The target was the putative growth arrest and DNA damage-inducible protein GADD45 alpha, isoform X1, from Aspidochirotida: MTLGEGDFPTRINAAYEYEAGDLLKEVILQAKGENRITCGVYQVASKLNMNPKAVLLCLYADDCVADDVLSMHFALIKAFCWENTVPLMKASNHDALYELLKDMRVVPRTSSKGEDHEDDFPIGESVAVTPEDTFCVLIEVPEHKSESEDELLHHHHNMAQCNPLPMARLAS

The starting design was a helical minibinder of 77 residues: NKSLEELKKIRADLDRIYRRAKERGEASERQLRAMEEVRDAIRRRIRKTRDEEERRELRELERLVIIIIAFYKRILR

The two are predicted to dock like this:
């Protein structure tokens, strides 16, 4: 038997992607409990632009390419991540991603009164995150990375050697 | 109306990208490919939209992203 790995490029890739998905689920749940998650393409882009070094991982859902304007935003997110060496990962199974995040609350933003403080003025109580908000998700670096976070970044690094857009597959 | 608001945010991001690229004098192939994706999406939307105001904004975005692409290609060469 040869060193068998040559016979399983797709199965090894799929199994590795599901391993990354299991790790990603754990990392998301931990970050959610620590209030380190940002949802929404605009909010993610804003955080990446302001402080990319504070970002552990940026995610986007692979199945939202039908809207051309959203596609523009995703391309910009990729550019920001690659410019700033921020790990970028595709999440397969957007329904599963939304299920992990749907109990989060966000405070609605309002347009400023024409001043420069766009994010200074929350309006009202928090609202539930929408499915659209979970097409793009950002996880901030914790004070101390967990073993799961270290392993996930290791999986990302290995996959990124051959694929600039590594995939994590979330099981239903 | 909502589409125009989103396009204005994209314009602000592109302006910021161009400003930083000029300041740094650096570019990568991945950044170039991402800008080409933006350009292609803009062109698809121009062909689909029936809103003339949206089309005008998209054409301005297209011009800007073409400038950024040209700038990146000059640096990479």
């Amino acid at each position: 038997m040869t060193l068998g790995e040559g016979d399983f490029p797709t199965r090894i890739n799929a199994a590795y992607e599901y391993e990354a998905g299991d790790l990603l689920k754990e990392v998301i749940l931990q970050a959610k409990g620590e209030n380190r998650i940002t949802c929404g393409v605009y909010q993610v882009a804003s955080k990446l632009n302001m402080n990319p070094k504070a970002v552990l991982l940026c995610l986007y859902a692979d199945d939202c390419v039908a809207d051309d304007v959203l596609s523009m935003h995703f391309a910009l997110i990729k550019a920001f991540c690659w410019e700033n060496t921020v790990p970028l990962m595709k999440a397969s199974n957007h329904d599963a991603l939304y299920e992990l995040l749907k109990d989060m609350r966000v405070v609605p933003r309002t347009s400023s009164k024409g001043e420069d403080h766009e994010d200074d003025f929350p309006i009202g109580e928090s609202v539930a995150v929408t499915p659209e908000d979970t097409f793009c998700v950002l996880i901030e670096v914790p004070e101390h990375k967990s073993e799961s976070e270290d392993e996930l970044l290791h999986h990302h690094h290995n996959m990124a050697q051959c694929n600039p857009l590594p995939m994590a597959r979330l099981a239903s | 109306n909502k589409s125009l608001e989103e396009l204005k945010k994209i314009r602000a991001d592109l302006d910021r990208i161009y400003r930083r690229a000029k300041e740094r004098g650096e570019a990568s192939e991945r950044q170039l490919r991402a800008m080409e994706e933006v350009r292609d999406a803009i062109r698809r939307r121009i062909r689909k939209t029936r809103d003339e105001e949206e089309r005008r904004e998209l054409r301005e975005l297209e011009r800007l992203v073409i400038i950024i692409i040209a700038f990146y290609k000059r640096i990479l060469r």

The site was mostly helical, with a hydrophobic middle formed by the target's M72, A75, L76, A79 and F80. Y42, D68 and V69 lay toward one end, and K78, W82, E83 and the loop residue P164 toward the other. The binder covered it with its first two helices. Structures and outcomes alike were computed rather than measured, each effect coming from a comparison of modelled interfaces.

Round 1 put I10E and R16Y into the first helix, and predicted affinity fell steeply. I10 had nestled among the target's M72, H73 and L76, whereas R16 only grazed its N49. The variant could not be placed reliably, but burying a carboxylate in that largely nonpolar patch was the likelier problem.

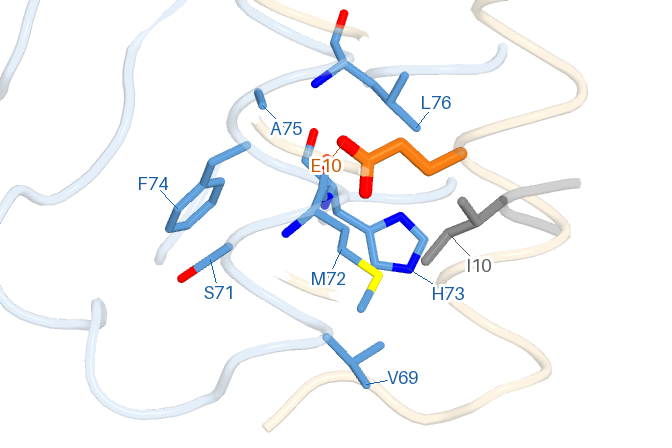
I10E overlaid on the earlier pose, with the old side chain gray, the new one orange, and target residues including M72, H73 and L76 blue. In every panel, a dashed line is a polar contact in that particular model; the text counts only contacts that most of the models share.

Round 2 tried E6F and E37H, with a large fall in predicted affinity. E6, on the first helix, had hydrogen-bonded to target Y42 and touched V69, while E37, on the second, had formed a salt bridge with target K78. The new binding mode was uncertain, though a mostly neutral histidine would be a poor substitute opposite lysine.

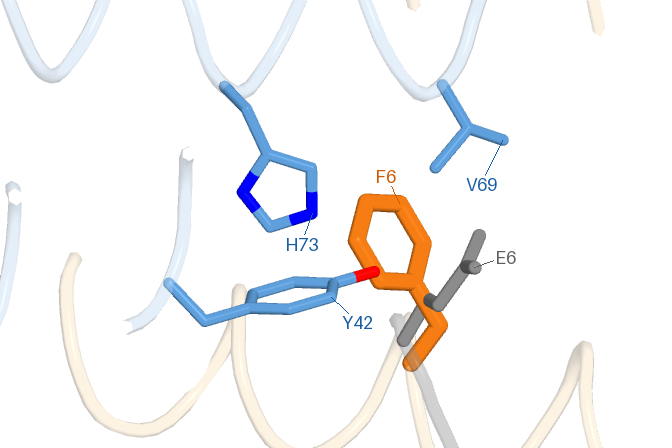
E6F overlaid on the earlier pose beside target Y42, V69 and H73.

With Q31D and E37D in round 3, predicted affinity dropped sharply. D37 kept the salt bridge to target K78, but D31 gave up the glutamine's faint contact with target E83. Elsewhere, binder E6 lost target Y42, and R24 fitted less closely against E83. Repulsion between D31 and E83, or the shorter reach of D37, may have shifted the binder.

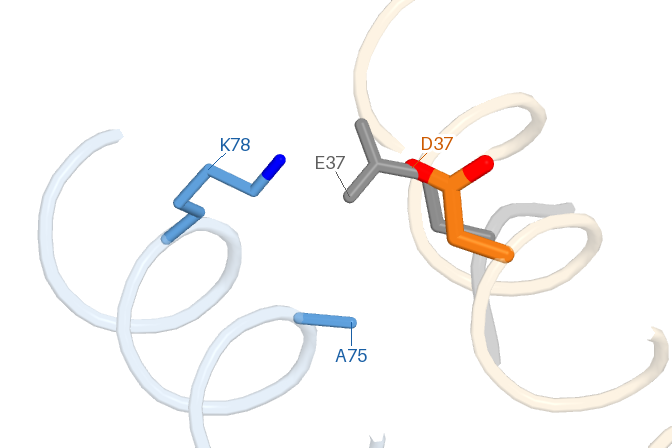
E37D with target A75 and K78.

R44Y and L58E followed in round 4 and greatly lowered predicted affinity. R44, on the second helix, had paired with target D68, and L58, on the third, had just brushed target M72. No dependable pose emerged. Tyrosine could not supply the positive charge, and glutamate may also have unsettled the binder's own helical packing.

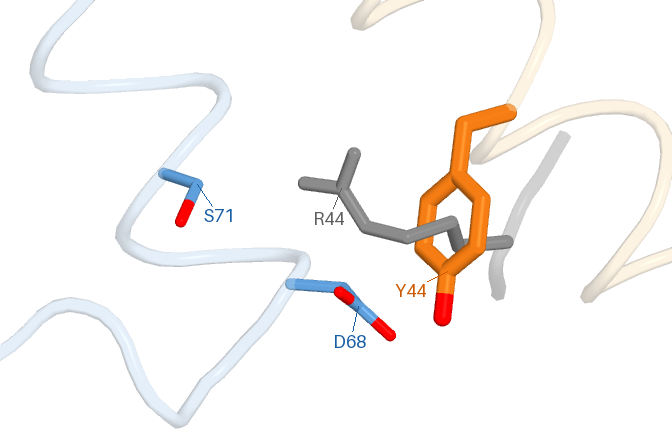
R44Y overlaid on the earlier pose near target D68 and S71.

Round 5 placed R30M and A34V in the second helix, and predicted affinity fell. Methionine kept the arginine's contacts with target W82 and P164. Valine reached beyond the alanine's partner, target A79, to A75 and W82, yet binder D13 and R24 lost their packing against target F80 and E83. The branched side chain may have propped that part of the interface open.

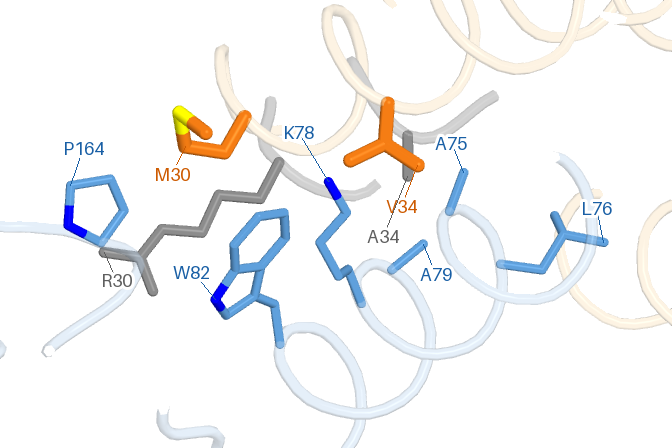
A34V and R30M with target A75, A79, W82 and P164.

L14F and R16M, in round 6, brought a steep fall in predicted affinity. Both original residues had been marginal contacts of the first helix, L14 with target L76 and R16 with target N49, and the variant had no trustworthy placement. Those light contacts did not explain the loss, although crowding by phenylalanine was possible.

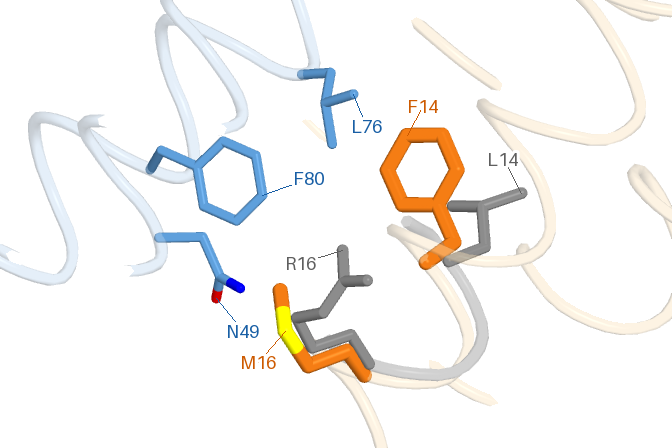
L14F and R16M with target N49, L76 and F80.

Round 7 combined I10K with R20E, and predicted affinity fell far below that of the start. The pose was unresolved, but in the original arrangement lysine would have faced target M72 and L76, and E20 would have opposed target E83, formerly the arginine's salt-bridge partner. Together with round 1, this suggested that position 10 disliked either charge, though neither was tested alone.

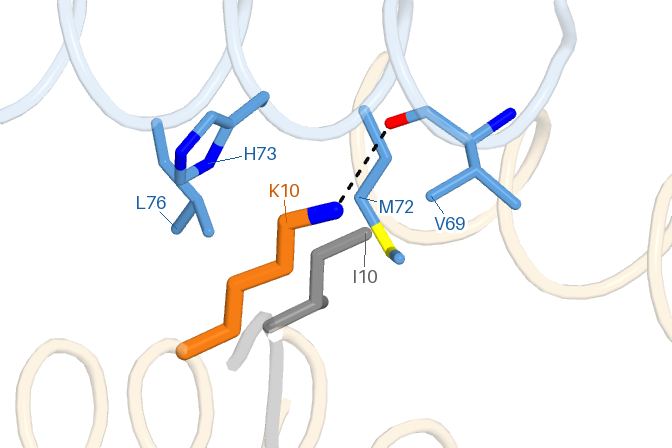
I10K with target V69, M72, H73 and L76.

In round 8, R30Q and E37W cut predicted affinity heavily. Glutamine still lay against target W82 and P164, tryptophan spread over K78, W82 and L165, and binder E6 gained a hydrogen bond to target H73. These additions apparently could not repay the loss of the salt bridge to K78 and of binder R24's close fit against target E83.

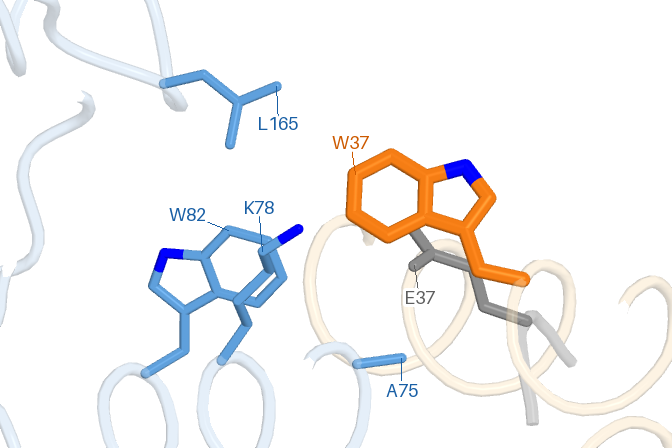
E37W with target A75, K78, W82 and L165.

Round 9 introduced E6I and R30L, leaving predicted affinity about level. Isoleucine abandoned target Y42, hydrogen bond included, and rested on V69 and H73, while leucine retained the contacts with target W82 and P164. Both replacements may have been neutral, or their effects may have cancelled. The starting sequence remained the working design.

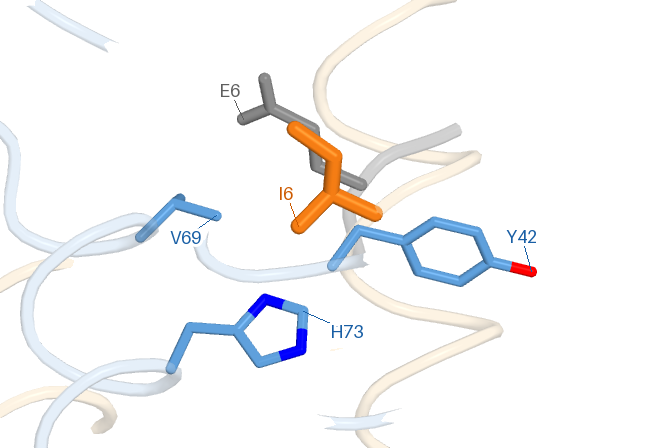
E6I with target Y42, V69 and H73.

Round 10 paired R19Q with R30L, and predicted affinity rose. Position 19, on the first helix, made no lasting target contact as either residue. L30 lay against target W82 and P164, whose rings plausibly suited a compact hydrophobe better than arginine. Binder R20, A34 and V38 gained packing against target E83, W82 and A75 respectively, although R24 loosened against E83. Leucine was the more obvious contributor, but an indirect effect of Q19 could not be excluded. Both entered the working design.

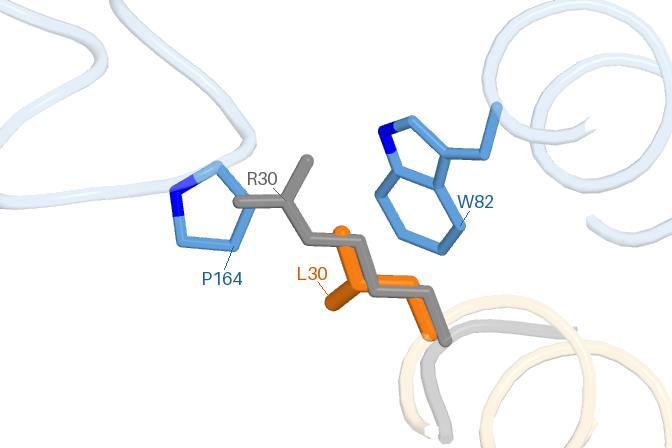
R30L with target W82 and P164.

L30Y and E37A came in round 11, and predicted affinity fell sharply from its new level. The binder could no longer be positioned with confidence. Tyrosine may have been too bulky for the leucine's place by target W82 and P164, and alanine could not pair with target K78. Every replacement of E37 so far had accompanied a large loss, though always alongside another change.

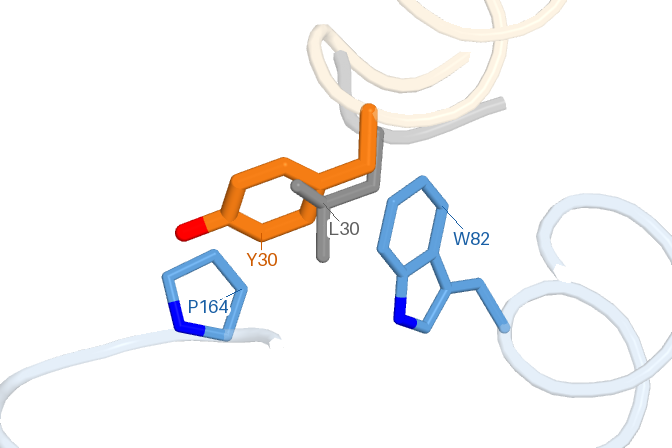
L30Y with target W82 and P164.

In round 12, K9F and V38L raised predicted affinity. F9, on the first helix, kept the lysine's contact with target Y42, now ring against ring. L38, on the second, held target A75 and L76 as valine had and extended to M72, probably filling the hydrophobic middle more fully. Binder D13 gained a hydrogen bond to target N49, and Q31 and A34 picked up target W82 and K78 respectively, while binder R45 lost a salt bridge to target D67. The two replacements were carried forward together, their separate contributions unknown.

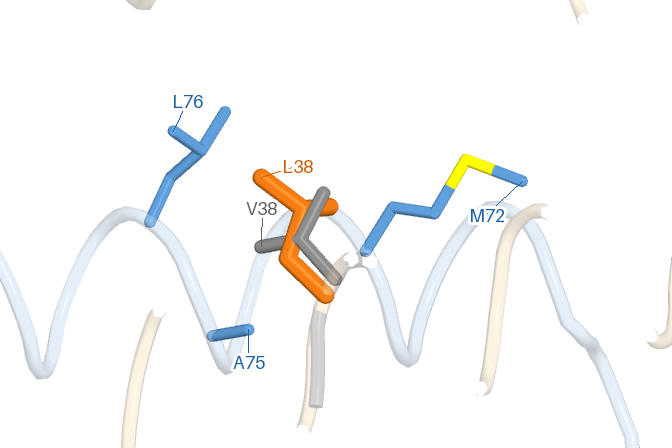
V38L with target M72, A75 and L76.

Round 13 tested F9H and I42M, and predicted affinity hardly moved. Histidine still met target Y42, and methionine on the binder's second helix met target M72 as isoleucine had. Exchanging one ring for another and one hydrophobe for another seemed tolerated, but neither was kept.

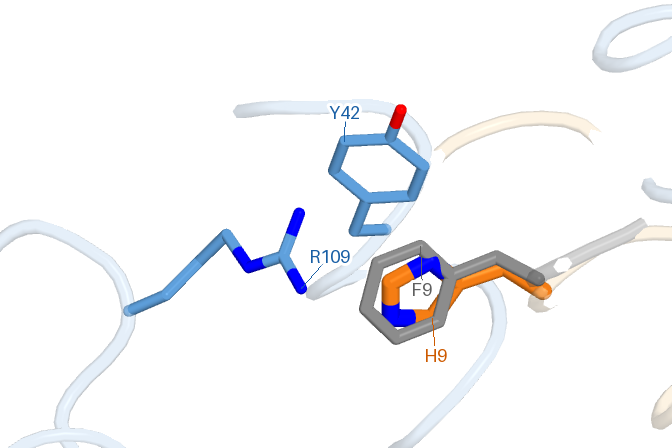
F9H with target Y42 and R109.

After R24Y and A34K in round 14, predicted affinity was far lower. R24, on the first helix, had made a salt bridge with target E83, and A34 had been tucked against target K78, A79 and W82. The new arrangement was uncertain, but tyrosine removed a complementary charge, and lysine probably brought both crowding and repulsion beside K78.

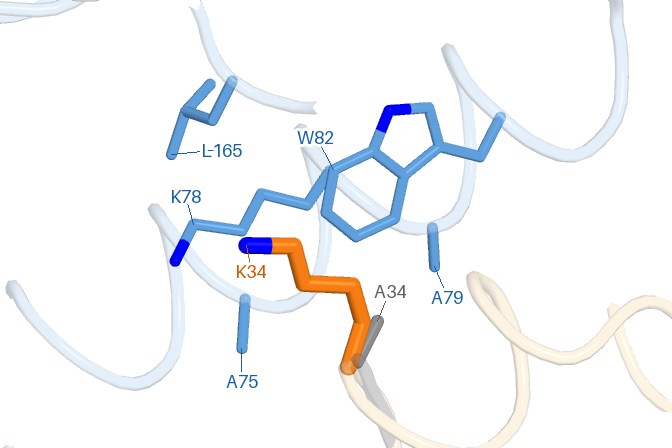
A34K overlaid on the earlier pose among target A75, K78, A79 and W82.

D13L and K48N, in round 15, made no appreciable difference to predicted affinity. Leucine lost the aspartate's hydrogen bond to target N49 but lay against N49, L76 and F80. Asparagine, on the second helix, reduced a salt bridge with target D68 to a glancing contact. Binder F9 gained target A45 and H73, while binder A41 lost target M72. New nonpolar contact may have offset the polar losses, and the working design stayed unchanged.

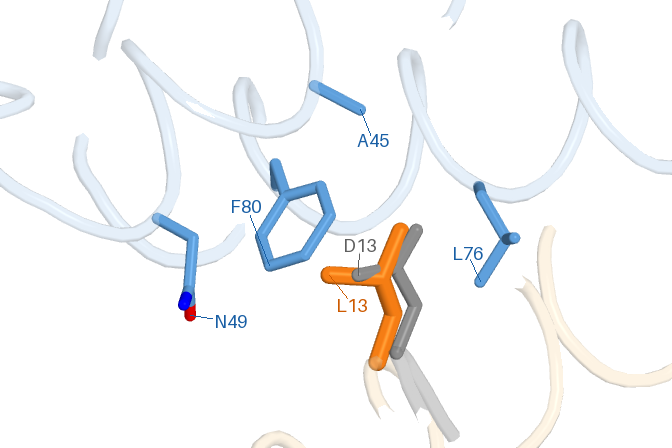
D13L with target A45, N49, L76 and F80.

Round 16 brought R20N and A34V, and predicted affinity fell a long way. Asparagine hydrogen-bonded to target E83 but lost the arginine's salt bridge there and its hydrogen bond to target N49. Valine traded target A79 for A75, while binder Q31 came away from target W82 and E83, and D13 from target L76. As in round 5, extra bulk at position 34 may have lifted other residues off the surface.

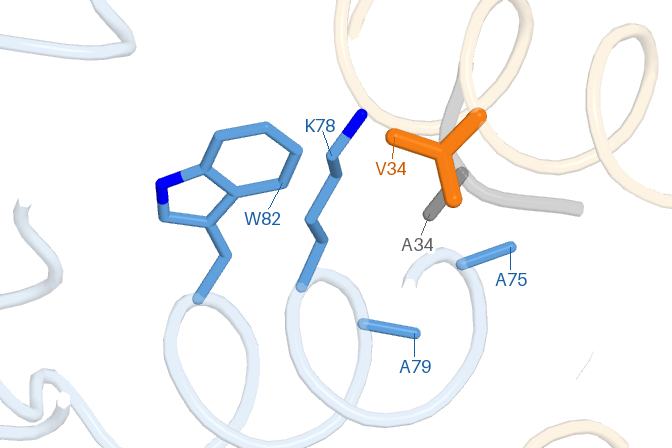
A34V with target A75, K78, A79 and W82.

The best design overall came from round 12, carrying K9F, R19Q, R30L and V38L, with a confidently modelled interface and higher predicted affinity than the start: NKSLEELKFIRADLDRIYQRAKERGEASELQLRAMEELRDAIRRRIRKTRDEEERRELRELERLVIIIIAFYKRILR

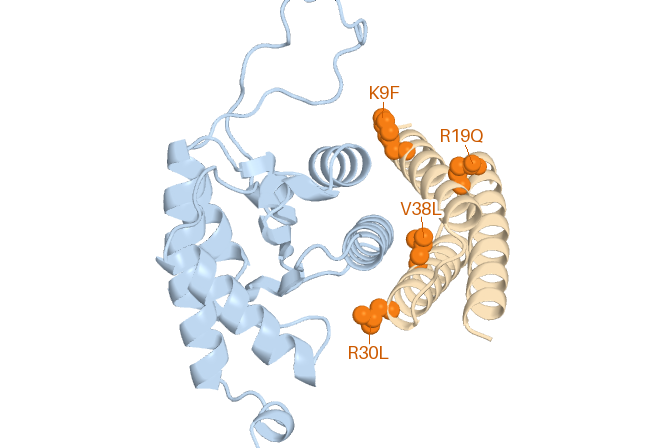
The final complex, with the target pale blue, the binder pale orange, and the K9F, R19Q, R30L and V38L side chains as orange spheres.

Since replacements came in pairs, preferences at single positions remained inferences. The predictions favored a nonpolar centre, with binder I10 and L38 over target M72 and L76, supported by I17 against target F80 and isoleucine or methionine at binder position 42. They also favored leucine at position 30 against target W82 and P164, a ring at position 9 beside target Y42, and a small alanine at position 34.

Around that centre they favored complementary charges: glutamate at binder position 37 for target K78, arginines at 20 and 24 for target E83, and arginine at 44 for target D68. Binder positions 6, 13 and 48 appeared more forgiving. The changes to avoid were charge at position 10, bulk at 34, and shortening or removing the side chains behind those salt bridges, even where the replacement touched more of the target.